# Computed substitutions in a three-helix minibinder against the chloroplast ATP synthase epsilon chain

Target, ATP synthase epsilon chain, chloroplastic: MTLNLYVLTPKRILWDSEVKEIILSTASGKIGVLPNHAPIFTGLDIGVLKIRLNDQWFTMTLMGGAARIVNNEITVVAHDGEKGSDIDPQEAQQTLEIAQDS
Starting binder, 74 residues: MRERLKKELKKFLKDFKKYKKKAEKEGSNDVIKFFEQVPEKYEFFFQLVFILKDKPFDEIEEFLENLLKVLENN

The predicted pose of the binder on its target:
Amino acid sequence: MTLNLYVLTPKRILWDSEVKEIILSTASGKIGVLPNHAPIFTGLDIGVLKIRLNDQWFTMTLMGGAARIVNNEITVVAHDGEKGSDIDPQEAQQTLEIAQDS
Amino acid sequence: MRERLKKELKKFLKDFKKYKKKAEKEGSNDVIKFFEQVPEKYEFFFQLVFILKDKPFDEIEEFLENLLKVLENN
Repeated sequence: MTLNLYVLTPKRILWDSEVKEIILSTASGKIGVLPNHAPIFTGLDIGVLKIRLNDQWFTMTLMGGAARIVNNEITVVAHDGEKGSDIDPQEAQQTLEIAQDS
Repeated sequence: MRERLKKELKKFLKDFKKYKKKAEKEGSNDVIKFFEQVPEKYEFFFQLVFILKDKPFDEIEEFLENLLKVLENN
């Protein structure tokens, strides 16, 4: 099962694909989103959006914005943002183990 | 998802521009008052622009128009 993730800024589309999981940074903390999550409408803090494709995590830095999650569709609009480096292998392995326990 | 978001943004931007014209006629830059009039169907766009509530209407409009341009060009 997958999520459809779409991330954009006023300058460009940063992401457009199916993904397995994301982690949002909000004012109230981090929110992990898996398929069939309840609807979310939230503002985003300056921080990192984490994205899981199968066995690998990717990151992007977002300078605030908003997210909408409904029916496995995730729309993220940020005021500015940039793809980060890949998450190192140790962090990717830890994240995979957490997702499996869920 | 892109086409649905584009359609929603166009509609929100039209309503934002109507309020902006009204506010300018009254000599107001009160973005918070616009947000009190925003229908519930625009909740996502409300969250999106709420960070810009202290900015001039022109800056908020430019932000929304640039988003629309990105959606139209991709």

## The site

The target is part of the enzyme that makes ATP in chloroplasts. Every structure and every binding outcome described here comes from computation; nothing has been measured at the bench.

The binder meets a face of the target built mostly from strands. Target Tyr6, Leu8, Pro10, Phe41, Ala66, Ala67 and Val77 give it a largely greasy character, while target Arg68 and Glu73 add opposite charges. Target His79 lies in a loop at the edge.

Three binder helices cover this face. In the starting model, helix 1 brings Met1, just ahead of it, together with Arg2, Arg4, Leu5 and Glu8. Arg4 pairs with target Glu73, and Glu8 with target Arg68. Helix 3 supplies Glu43, Phe44, Leu48, Ile51 and Leu52. Helix 4 supplies Phe63, Asn66, Leu67, Val70 and Leu71, and Asn74 follows it.

Each mutant below is compared with the baseline, the best design up to that point. A mutant replaces the baseline only if it is predicted to bind better.

## Leu52Ile and Leu67Thr

Leu52, on helix 3, rests against target His79. Leu67, on helix 4, packs against target Leu8, Thr9, Pro10 and Val77.

The predicted binding call for Leu52Ile with Leu67Thr is a gain, and this mutant becomes the baseline. Ile52 keeps its contact with target His79. Thr67 touches target Leu8, Pro10 and Val77 only lightly, and neighboring Val70 loses target Ile13. Contact is reduced, so the contacts do not explain the gain, and the pair leaves the credit unassigned.

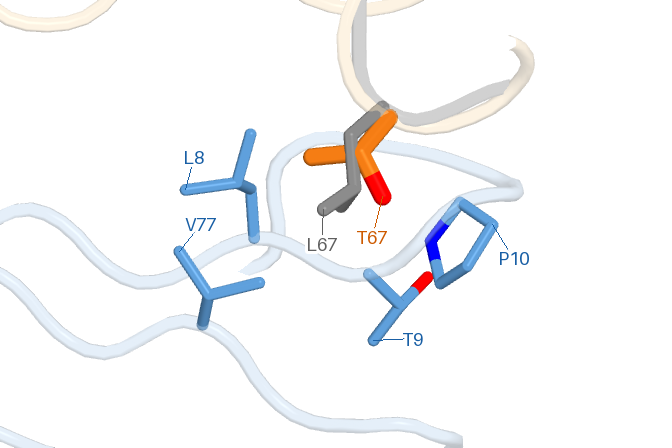
Close-up of Leu67Thr, with the old side chain gray, the new one orange and target residues Leu8, Thr9, Pro10 and Val77 blue. Here and below, any dashes link polar atoms that lie close in one sampled model; some don't hold up in repeat predictions, and the text doesn't count them.

## Asn66Arg and Val70Ala

Both positions are on helix 4. Asn66 packs against target Pro10, and Val70 covers target Pro10, Lys11 and Arg12.

If the binder is given Asn66Arg and Val70Ala, it will likely bind the target worse, so the baseline stands. Arg66 still packs against target Pro10. Ala70 makes only faint contact with target Leu8, Thr9, Pro10 and Ile13. Alanine is smaller than valine, and the thinner cover is a plausible reason for the loss.

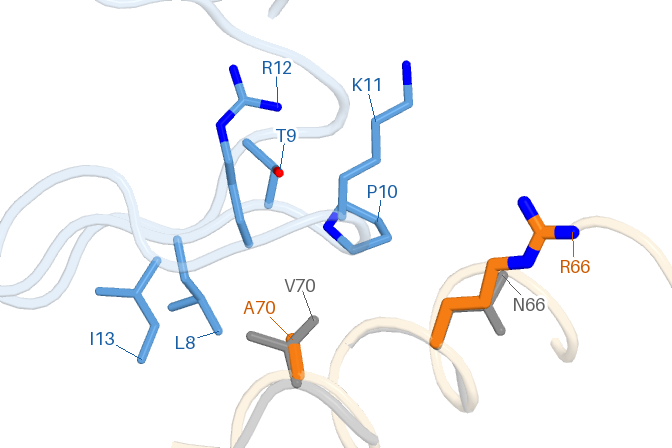
Close-up of Val70Ala and Asn66Arg near target residues Leu8, Thr9, Pro10, Lys11, Arg12 and Ile13.

## Gln47Asn and Ile51Gly

On helix 3, Gln47 packs against target Thr42, and its side chain hydrogen-bonds to the backbone of target Gly43. Ile51 packs against target Gly64, Gly65 and His79.

Scored together, Gln47Asn and Ile51Gly receive the verdict of a predicted gain, and both carry forward in the new baseline. Asn47 keeps target Thr42 but not the hydrogen bond. Gly51, with no side chain beyond a hydrogen, grazes target His79. Both positions give up contact, so the modelled interface does not show where the gain comes from.

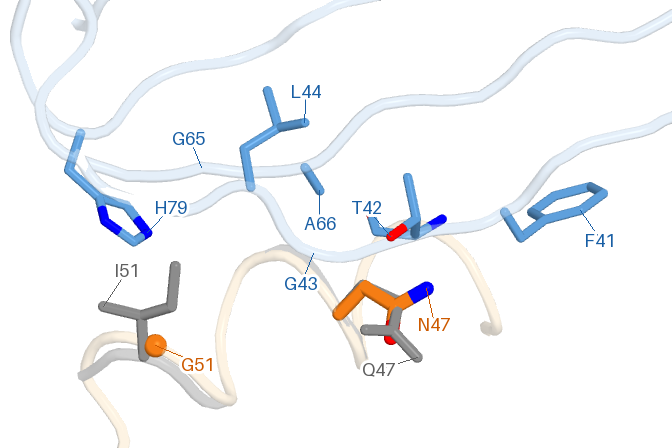
Close-up of Gln47Asn and Ile51Gly with target residues Phe41, Thr42, Gly43, Leu44, Gly65, Ala66 and His79.

## Arg2Lys and Val70Ile

Arg2, on helix 1, packs against target Tyr6. In this baseline Val70 covers target Leu8, Pro10, Lys11, Arg12 and Ile13.

The predicted binding call for Arg2Lys with Val70Ile is no change, and the baseline is kept. Lys2 stays on target Tyr6, and Ile70 reaches the same five target residues as valine. Both substitutions are conservative: one preserves a positive charge, the other a branched, greasy side chain. That similarity probably accounts for the flat result.

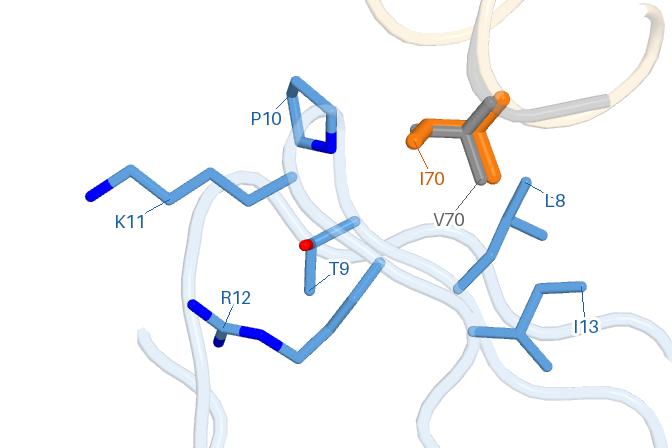
Close-up of Val70Ile beside target residues Leu8, Thr9, Pro10, Lys11, Arg12 and Ile13.

## Thr67Leu and Leu71Trp

Thr67 packs against target Leu8, and Leu71, one helical turn later, against target Tyr6 and Leu8.

If the binder is given Thr67Leu and Leu71Trp, it will likely bind the target much worse, and the baseline is unchanged. Leu67 adds target Val77, and Trp71 adds target Thr75 and Val77. Helix 1 pays for this: Arg4 loses its salt bridge with target Glu73, Met1 loses target Asn4, and Leu5 loses target Tyr6, although Arg2 gains a salt bridge with target Asp16. Tryptophan's bulk may be what disturbs these neighbors.

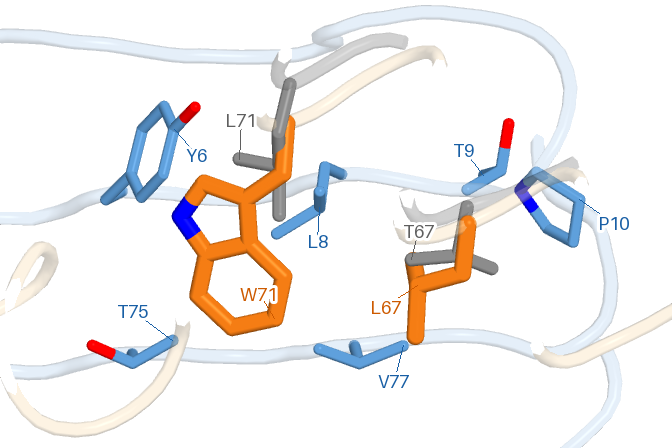
Close-up of Leu71Trp and Thr67Leu with target residues Tyr6, Leu8, Thr9, Pro10, Thr75 and Val77.

## Asn47Glu and Thr67Leu

Asn47 packs against target Thr42, and Thr67 against target Leu8.

Scored as a pair, Asn47Glu and Thr67Leu draw the verdict of a predicted loss, so neither is carried forward. Glu47 keeps target Thr42 and its side chain hydrogen-bonds to the backbone of target Gly43. Leu67 packs against target Leu8, Thr9, Pro10 and Val77. The mutant touches more of the target yet ranks lower, which the contacts cannot explain.

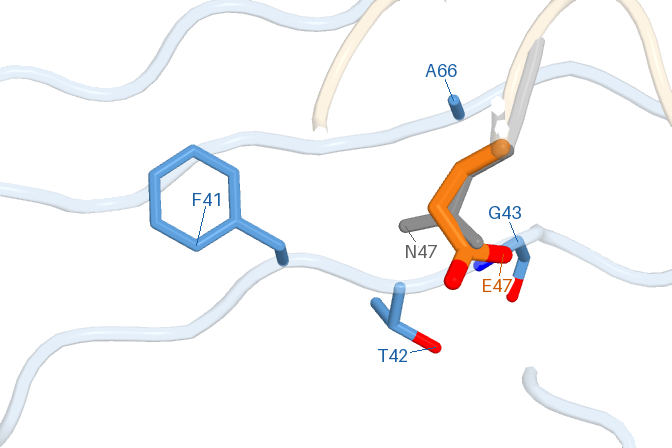
Close-up of Asn47Glu near target residues Phe41, Thr42, Gly43 and Ala66.

## Arg2Leu and Asn47Gln

Arg2 lies against target Tyr6, and Asn47 against target Thr42.

The predicted binding call for Arg2Leu with Asn47Gln is a loss, and the baseline remains. Leu2 still packs against target Tyr6. Gln47 holds target Thr42 and hydrogen-bonds through its side chain to the backbone of target Gly43. Elsewhere, Leu5 and Leu71 both lose target Tyr6, and Thr67 loses target Leu8. Those lost greasy contacts may outweigh the added hydrogen bond.

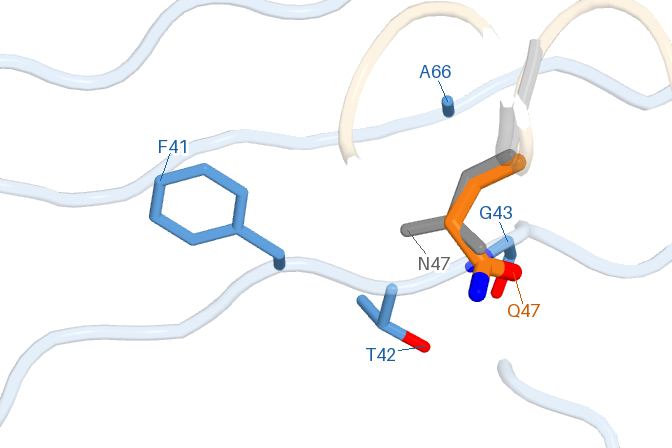
Close-up of Asn47Gln with target residues Phe41, Thr42, Gly43 and Ala66.

## Glu8Ile and Glu43Leu

Glu8, on helix 1, forms a salt bridge with target Arg68. Glu43, on helix 3, packs against target Phe41.

If the binder is given Glu8Ile and Glu43Leu, it will likely bind the target much worse; the baseline holds. Ile8 has no lasting contact with the target, while Leu43 remains on Phe41. Arg4 also loses its salt bridge with target Glu73, Phe44 loses target Phe41, and Thr67 loses target Leu8. An uncharged isoleucine cannot pair with target Arg68, which probably contributes, though Glu43Leu is not ruled out.

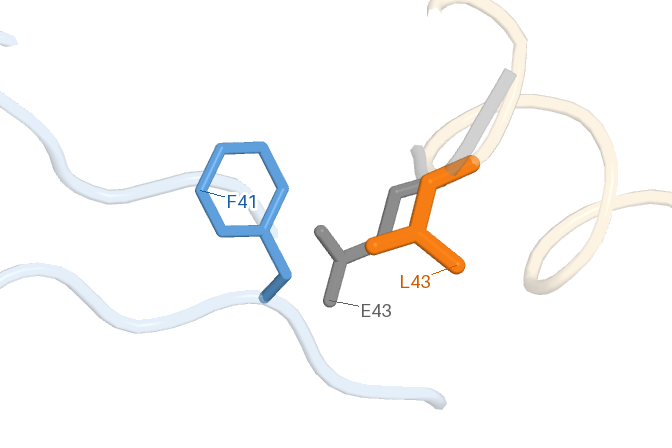
Close-up of Glu43Leu at target residue Phe41.

## Arg4His and Asn66Phe

Arg4 forms a salt bridge with target Glu73, and Asn66 packs against target Pro10.

Scored together, Arg4His and Asn66Phe earn the verdict of a predicted loss, and the baseline is retained. His4 no longer pairs with target Glu73 and only brushes target Arg68. Phe66 keeps target Pro10. Histidine is mostly uncharged near neutral pH, so the missing salt bridge is a reasonable suspect.

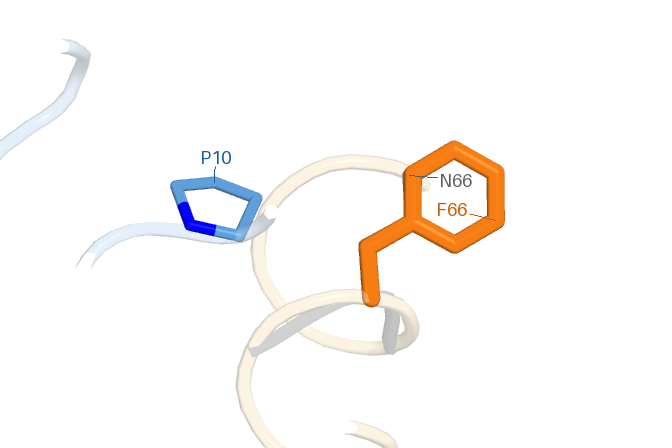
Close-up of Asn66Phe at target residue Pro10.

## Met1Tyr and Arg2Gln

Met1 packs against target Asn4, Tyr6 and Glu73, next to Arg2 on target Tyr6.

The predicted binding call for Met1Tyr with Arg2Gln is a large loss, leaving the baseline as it was. Tyr1 keeps all three of methionine's target contacts and adds a hydrogen bond to target Asp16. Gln2 stays on target Tyr6. Nothing in these contacts accounts for so large a drop.

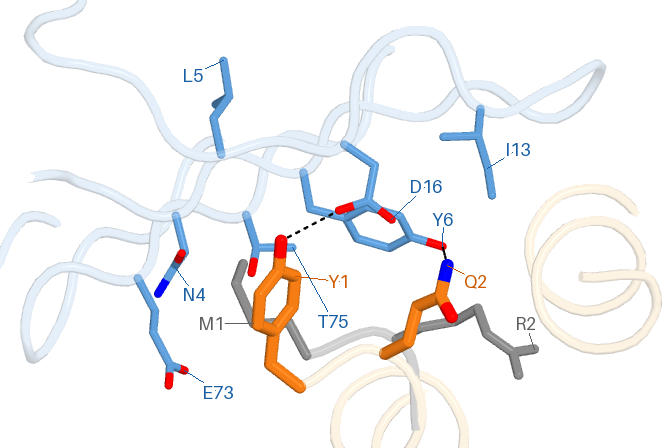
Close-up of Met1Tyr and Arg2Gln with target residues Asn4, Leu5, Tyr6, Ile13, Asp16, Glu73 and Thr75.

## Asn47Ala and Phe63Leu

Asn47 packs against target Thr42. Phe63, on helix 4, packs against target Pro10 and His79.

If the binder is given Asn47Ala and Phe63Leu, it will likely bind the target much worse, so the baseline stays. Ala47 makes only glancing contact with target Thr42, Gly43, Gly65 and Ala66, whereas Leu63 keeps both of phenylalanine's partners. Alanine's short side chain may leave position 47 poorly filled, but the pair does not isolate that effect.

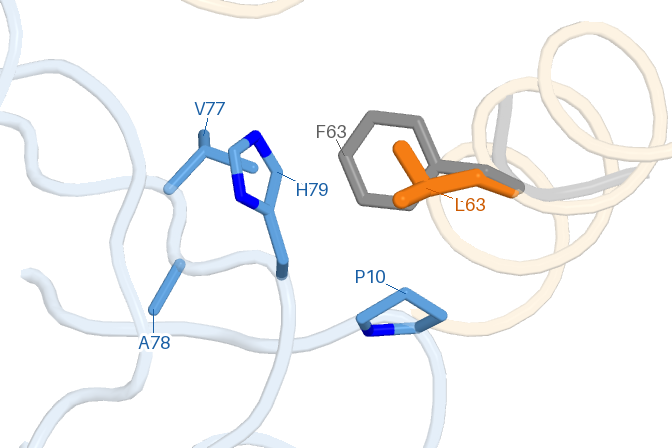
Close-up of Phe63Leu with target residues Pro10, Val77, Ala78 and His79.

## Glu8Gln and Phe63Pro

Glu8 pairs with target Arg68, and Phe63 packs against target Pro10 and His79.

Scored as one mutant, Glu8Gln and Phe63Pro get the verdict of a large predicted loss, and the baseline is not replaced. Gln8 is reduced to a light touch on target Arg68, and Pro63 to a light touch on target Pro10. Leu48 also loses target Ala66. Proline generally fits poorly within a helix, a likely cause here, although the lost charge at position 8 may also matter.

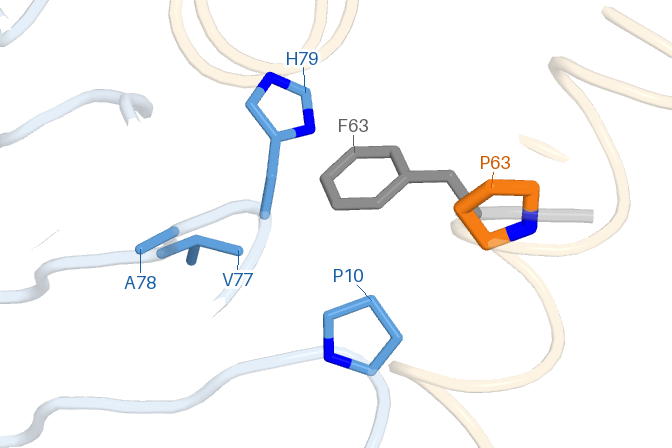
Close-up of Phe63Pro with target residues Pro10, Val77, Ala78 and His79.

## Arg4Phe and Leu71Val

Arg4 forms its salt bridge with target Glu73, and Leu71 packs against target Tyr6 and Leu8.

The predicted binding call for Arg4Phe with Leu71Val is a loss, and the baseline persists. Phe4 packs against target Arg68 instead, and Val71 only skims target Tyr6 and Leu8. Glu8 loses its salt bridge with target Arg68 and Thr67 loses target Leu8, while Arg2 gains a salt bridge with target Asp16 and Leu5 gains target Leu8. Phenylalanine has no charge to offer target Glu73, which may underlie the loss.

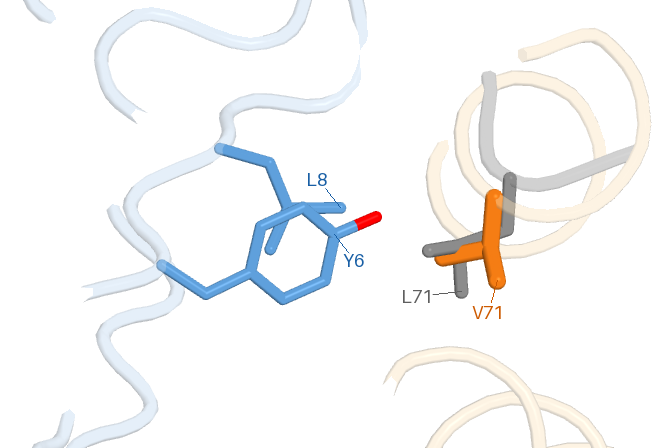
Close-up of Leu71Val at target residues Tyr6 and Leu8.

## Leu5Ile and Gly51Ser

Leu5, on helix 1, packs against target Tyr6 and Thr75. Gly51 only grazes target His79.

If the binder is given Leu5Ile and Gly51Ser, it will likely bind the target worse; the baseline is untouched. Ile5 keeps both target contacts, and Ser51 gains a hydrogen bond to target His79. On contacts alone the mutant looks no poorer, so the cause remains open.

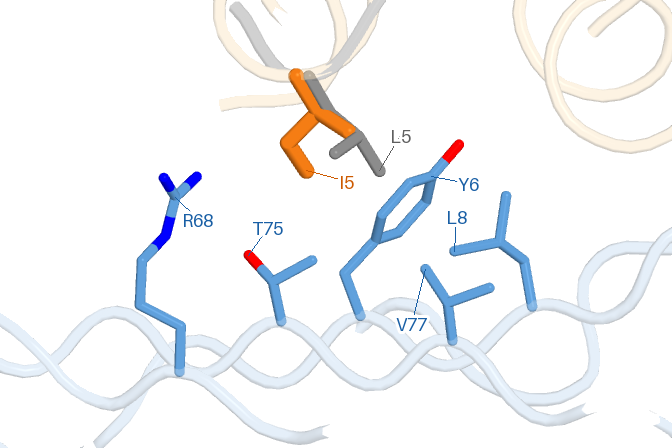
Close-up of Leu5Ile near target residues Tyr6, Leu8, Arg68, Thr75 and Val77.

## Arg2Trp and Asn47Leu

Arg2 packs against target Tyr6, and Asn47 against target Thr42.

Scored together, Arg2Trp and Asn47Leu have a predicted verdict of neutral, and the baseline is kept. Trp2 spreads over target Tyr6, Leu8, Ile13 and Asp16, with a hydrogen bond to Asp16. Leu47 covers target Phe41 and Thr42. Against that, Met1 loses target Asn4, and Leu5 and Leu71 lose target Tyr6. The large aromatic side chain's new contacts may simply offset those losses.

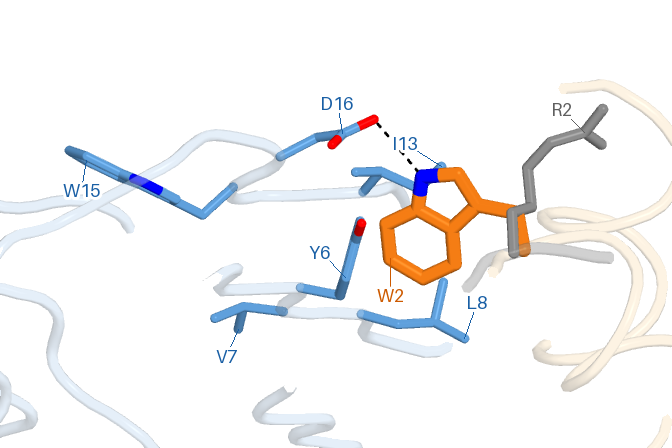
Close-up of Arg2Trp with target residues Tyr6, Val7, Leu8, Ile13, Trp15 and Asp16.

## Met1Arg and Ile52Asn

Met1 packs against target Asn4, Tyr6 and Glu73. Ile52 packs against target His79.

The predicted binding call for Met1Arg with Ile52Asn is a large loss, and the baseline does not move. Arg1 keeps target Asn4 and Tyr6, hydrogen-bonds through its side chain to the backbone of Asn4 and forms a salt bridge with target Asp16, but leaves Glu73. Asn52 trades its packing on target His79 for a hydrogen bond. Replacing a greasy side chain with a polar one at position 52 may be costly.

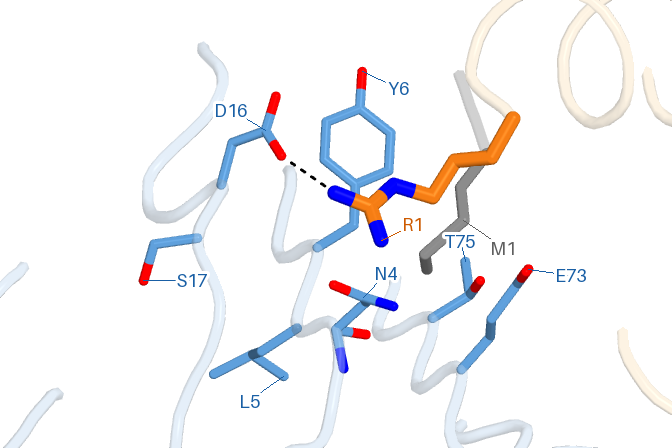
Close-up of Met1Arg with target residues Asn4, Leu5, Tyr6, Asp16, Ser17, Glu73 and Thr75.

## Asn47Ala and Phe63Tyr

Asn47 again starts on target Thr42, and Phe63 on target Pro10 and His79.

If the binder is given Asn47Ala and Phe63Tyr, it will likely bind the target much worse, so the baseline carries on. Ala47 makes the same faint contacts as in the earlier alanine mutant, and Tyr63 keeps both target partners. Since tyrosine is also aromatic, loss of the ring cannot be the reason here; the small alanine is a candidate, as is tyrosine's added hydroxyl.

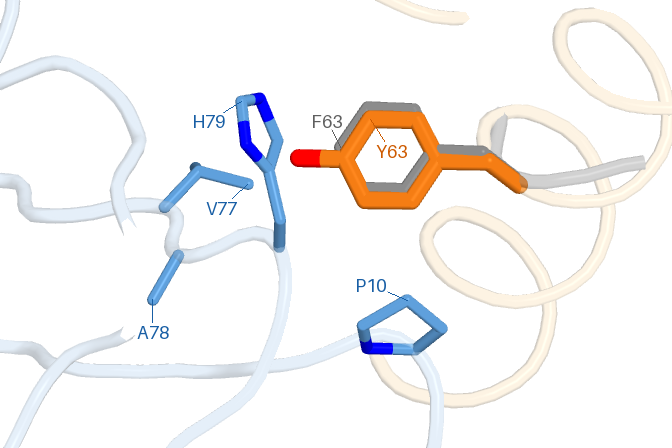
Close-up of Phe63Tyr with target residues Pro10, Val77, Ala78 and His79.

## Asn47Met and Val70Tyr

Asn47 packs against target Thr42, and Val70 covers target Leu8, Pro10, Lys11, Arg12 and Ile13.

Scored as a pair, Asn47Met and Val70Tyr return the verdict of a large predicted loss, and the baseline survives. Met47 stays on target Thr42. Tyr70 keeps all five target contacts, and its side chain hydrogen-bonds to the backbone of target Ile13. Asn66, however, loses target Pro10. Tyrosine is much bulkier than valine and may crowd this part of helix 4.

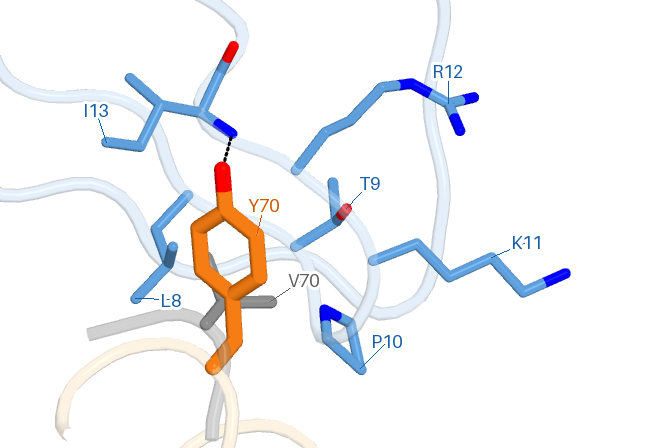
Close-up of Val70Tyr with target residues Leu8, Thr9, Pro10, Lys11, Arg12 and Ile13.

## Leu5Glu and Val70Ala

Leu5 packs against target Tyr6 and Thr75, and Val70 covers its five target residues from Leu8 to Ile13.

The predicted binding call for Leu5Glu with Val70Ala is a large loss, and the baseline is unaltered. Glu5 forms a salt bridge with target Arg68 and contacts Thr75, with a hydrogen bond, but gives up target Tyr6. Ala70 retains only target Pro10. Met1 loses target Asn4, Phe44 loses target Phe41, and Thr67 loses target Leu8. Less greasy cover at both substituted positions is the likeliest reason.

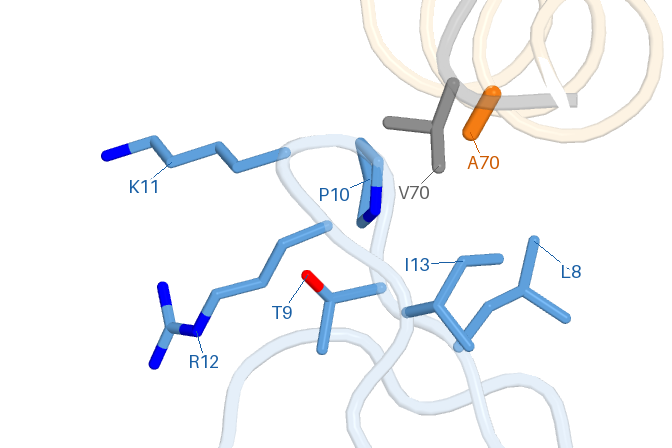
Close-up of Val70Ala with target residues Leu8, Thr9, Pro10, Lys11, Arg12 and Ile13.

## The final design

The best design carries Gln47Asn, Ile51Gly, Leu52Ile and Leu67Thr, and is predicted to bind far better than the starting binder.

Final binder: MRERLKKELKKFLKDFKKYKKKAEKEGSNDVIKFFEQVPEKYEFFFNLVFGIKDKPFDEIEEFLENTLKVLENN

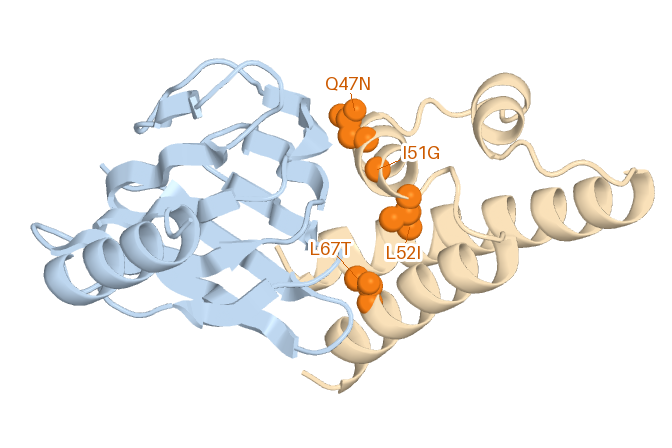
The whole final complex, with the target pale blue, the binder pale orange and the side chains that differ from the start shown as orange spheres.

## What this target wants from a binder

The predictions favor keeping the charge pairs on helix 1: a positive side chain at position 4 for target Glu73, and a negative one at position 8 for target Arg68. Every mutant that removes either charge is predicted to lose, though always alongside a second substitution. Position 5 favors leucine over glutamate or isoleucine, and methionine at position 1 outranks tyrosine and arginine, again in pairs. Position 2 is more tolerant: lysine and tryptophan appear in neutral mutants, leucine and glutamine in losing ones.

On helix 4, position 70 favors a medium-sized, branched, greasy side chain. Valine and isoleucine rank alike, while alanine and tyrosine appear only in losing mutants. Phenylalanine at 63, leucine at 71 and asparagine at 66 are best left alone, although no mutant isolates them. Threonine at 67 arrives with a gain, and both mutants that restore leucine are predicted to lose.

On helix 3, position 52 favors a greasy side chain against target His79. Asparagine at 47 and glycine at 51 arrive together in a gain; at 47, leucine is tolerated in one pair, but alanine is best avoided. Phe44 and Leu48 make broad contacts and are never substituted, so their importance is inferred only from the model.

The broadest caution is that more contact does not guarantee better predicted binding. Both gains come with less contact, and several mutants that add hydrogen bonds or salt bridges are predicted to lose.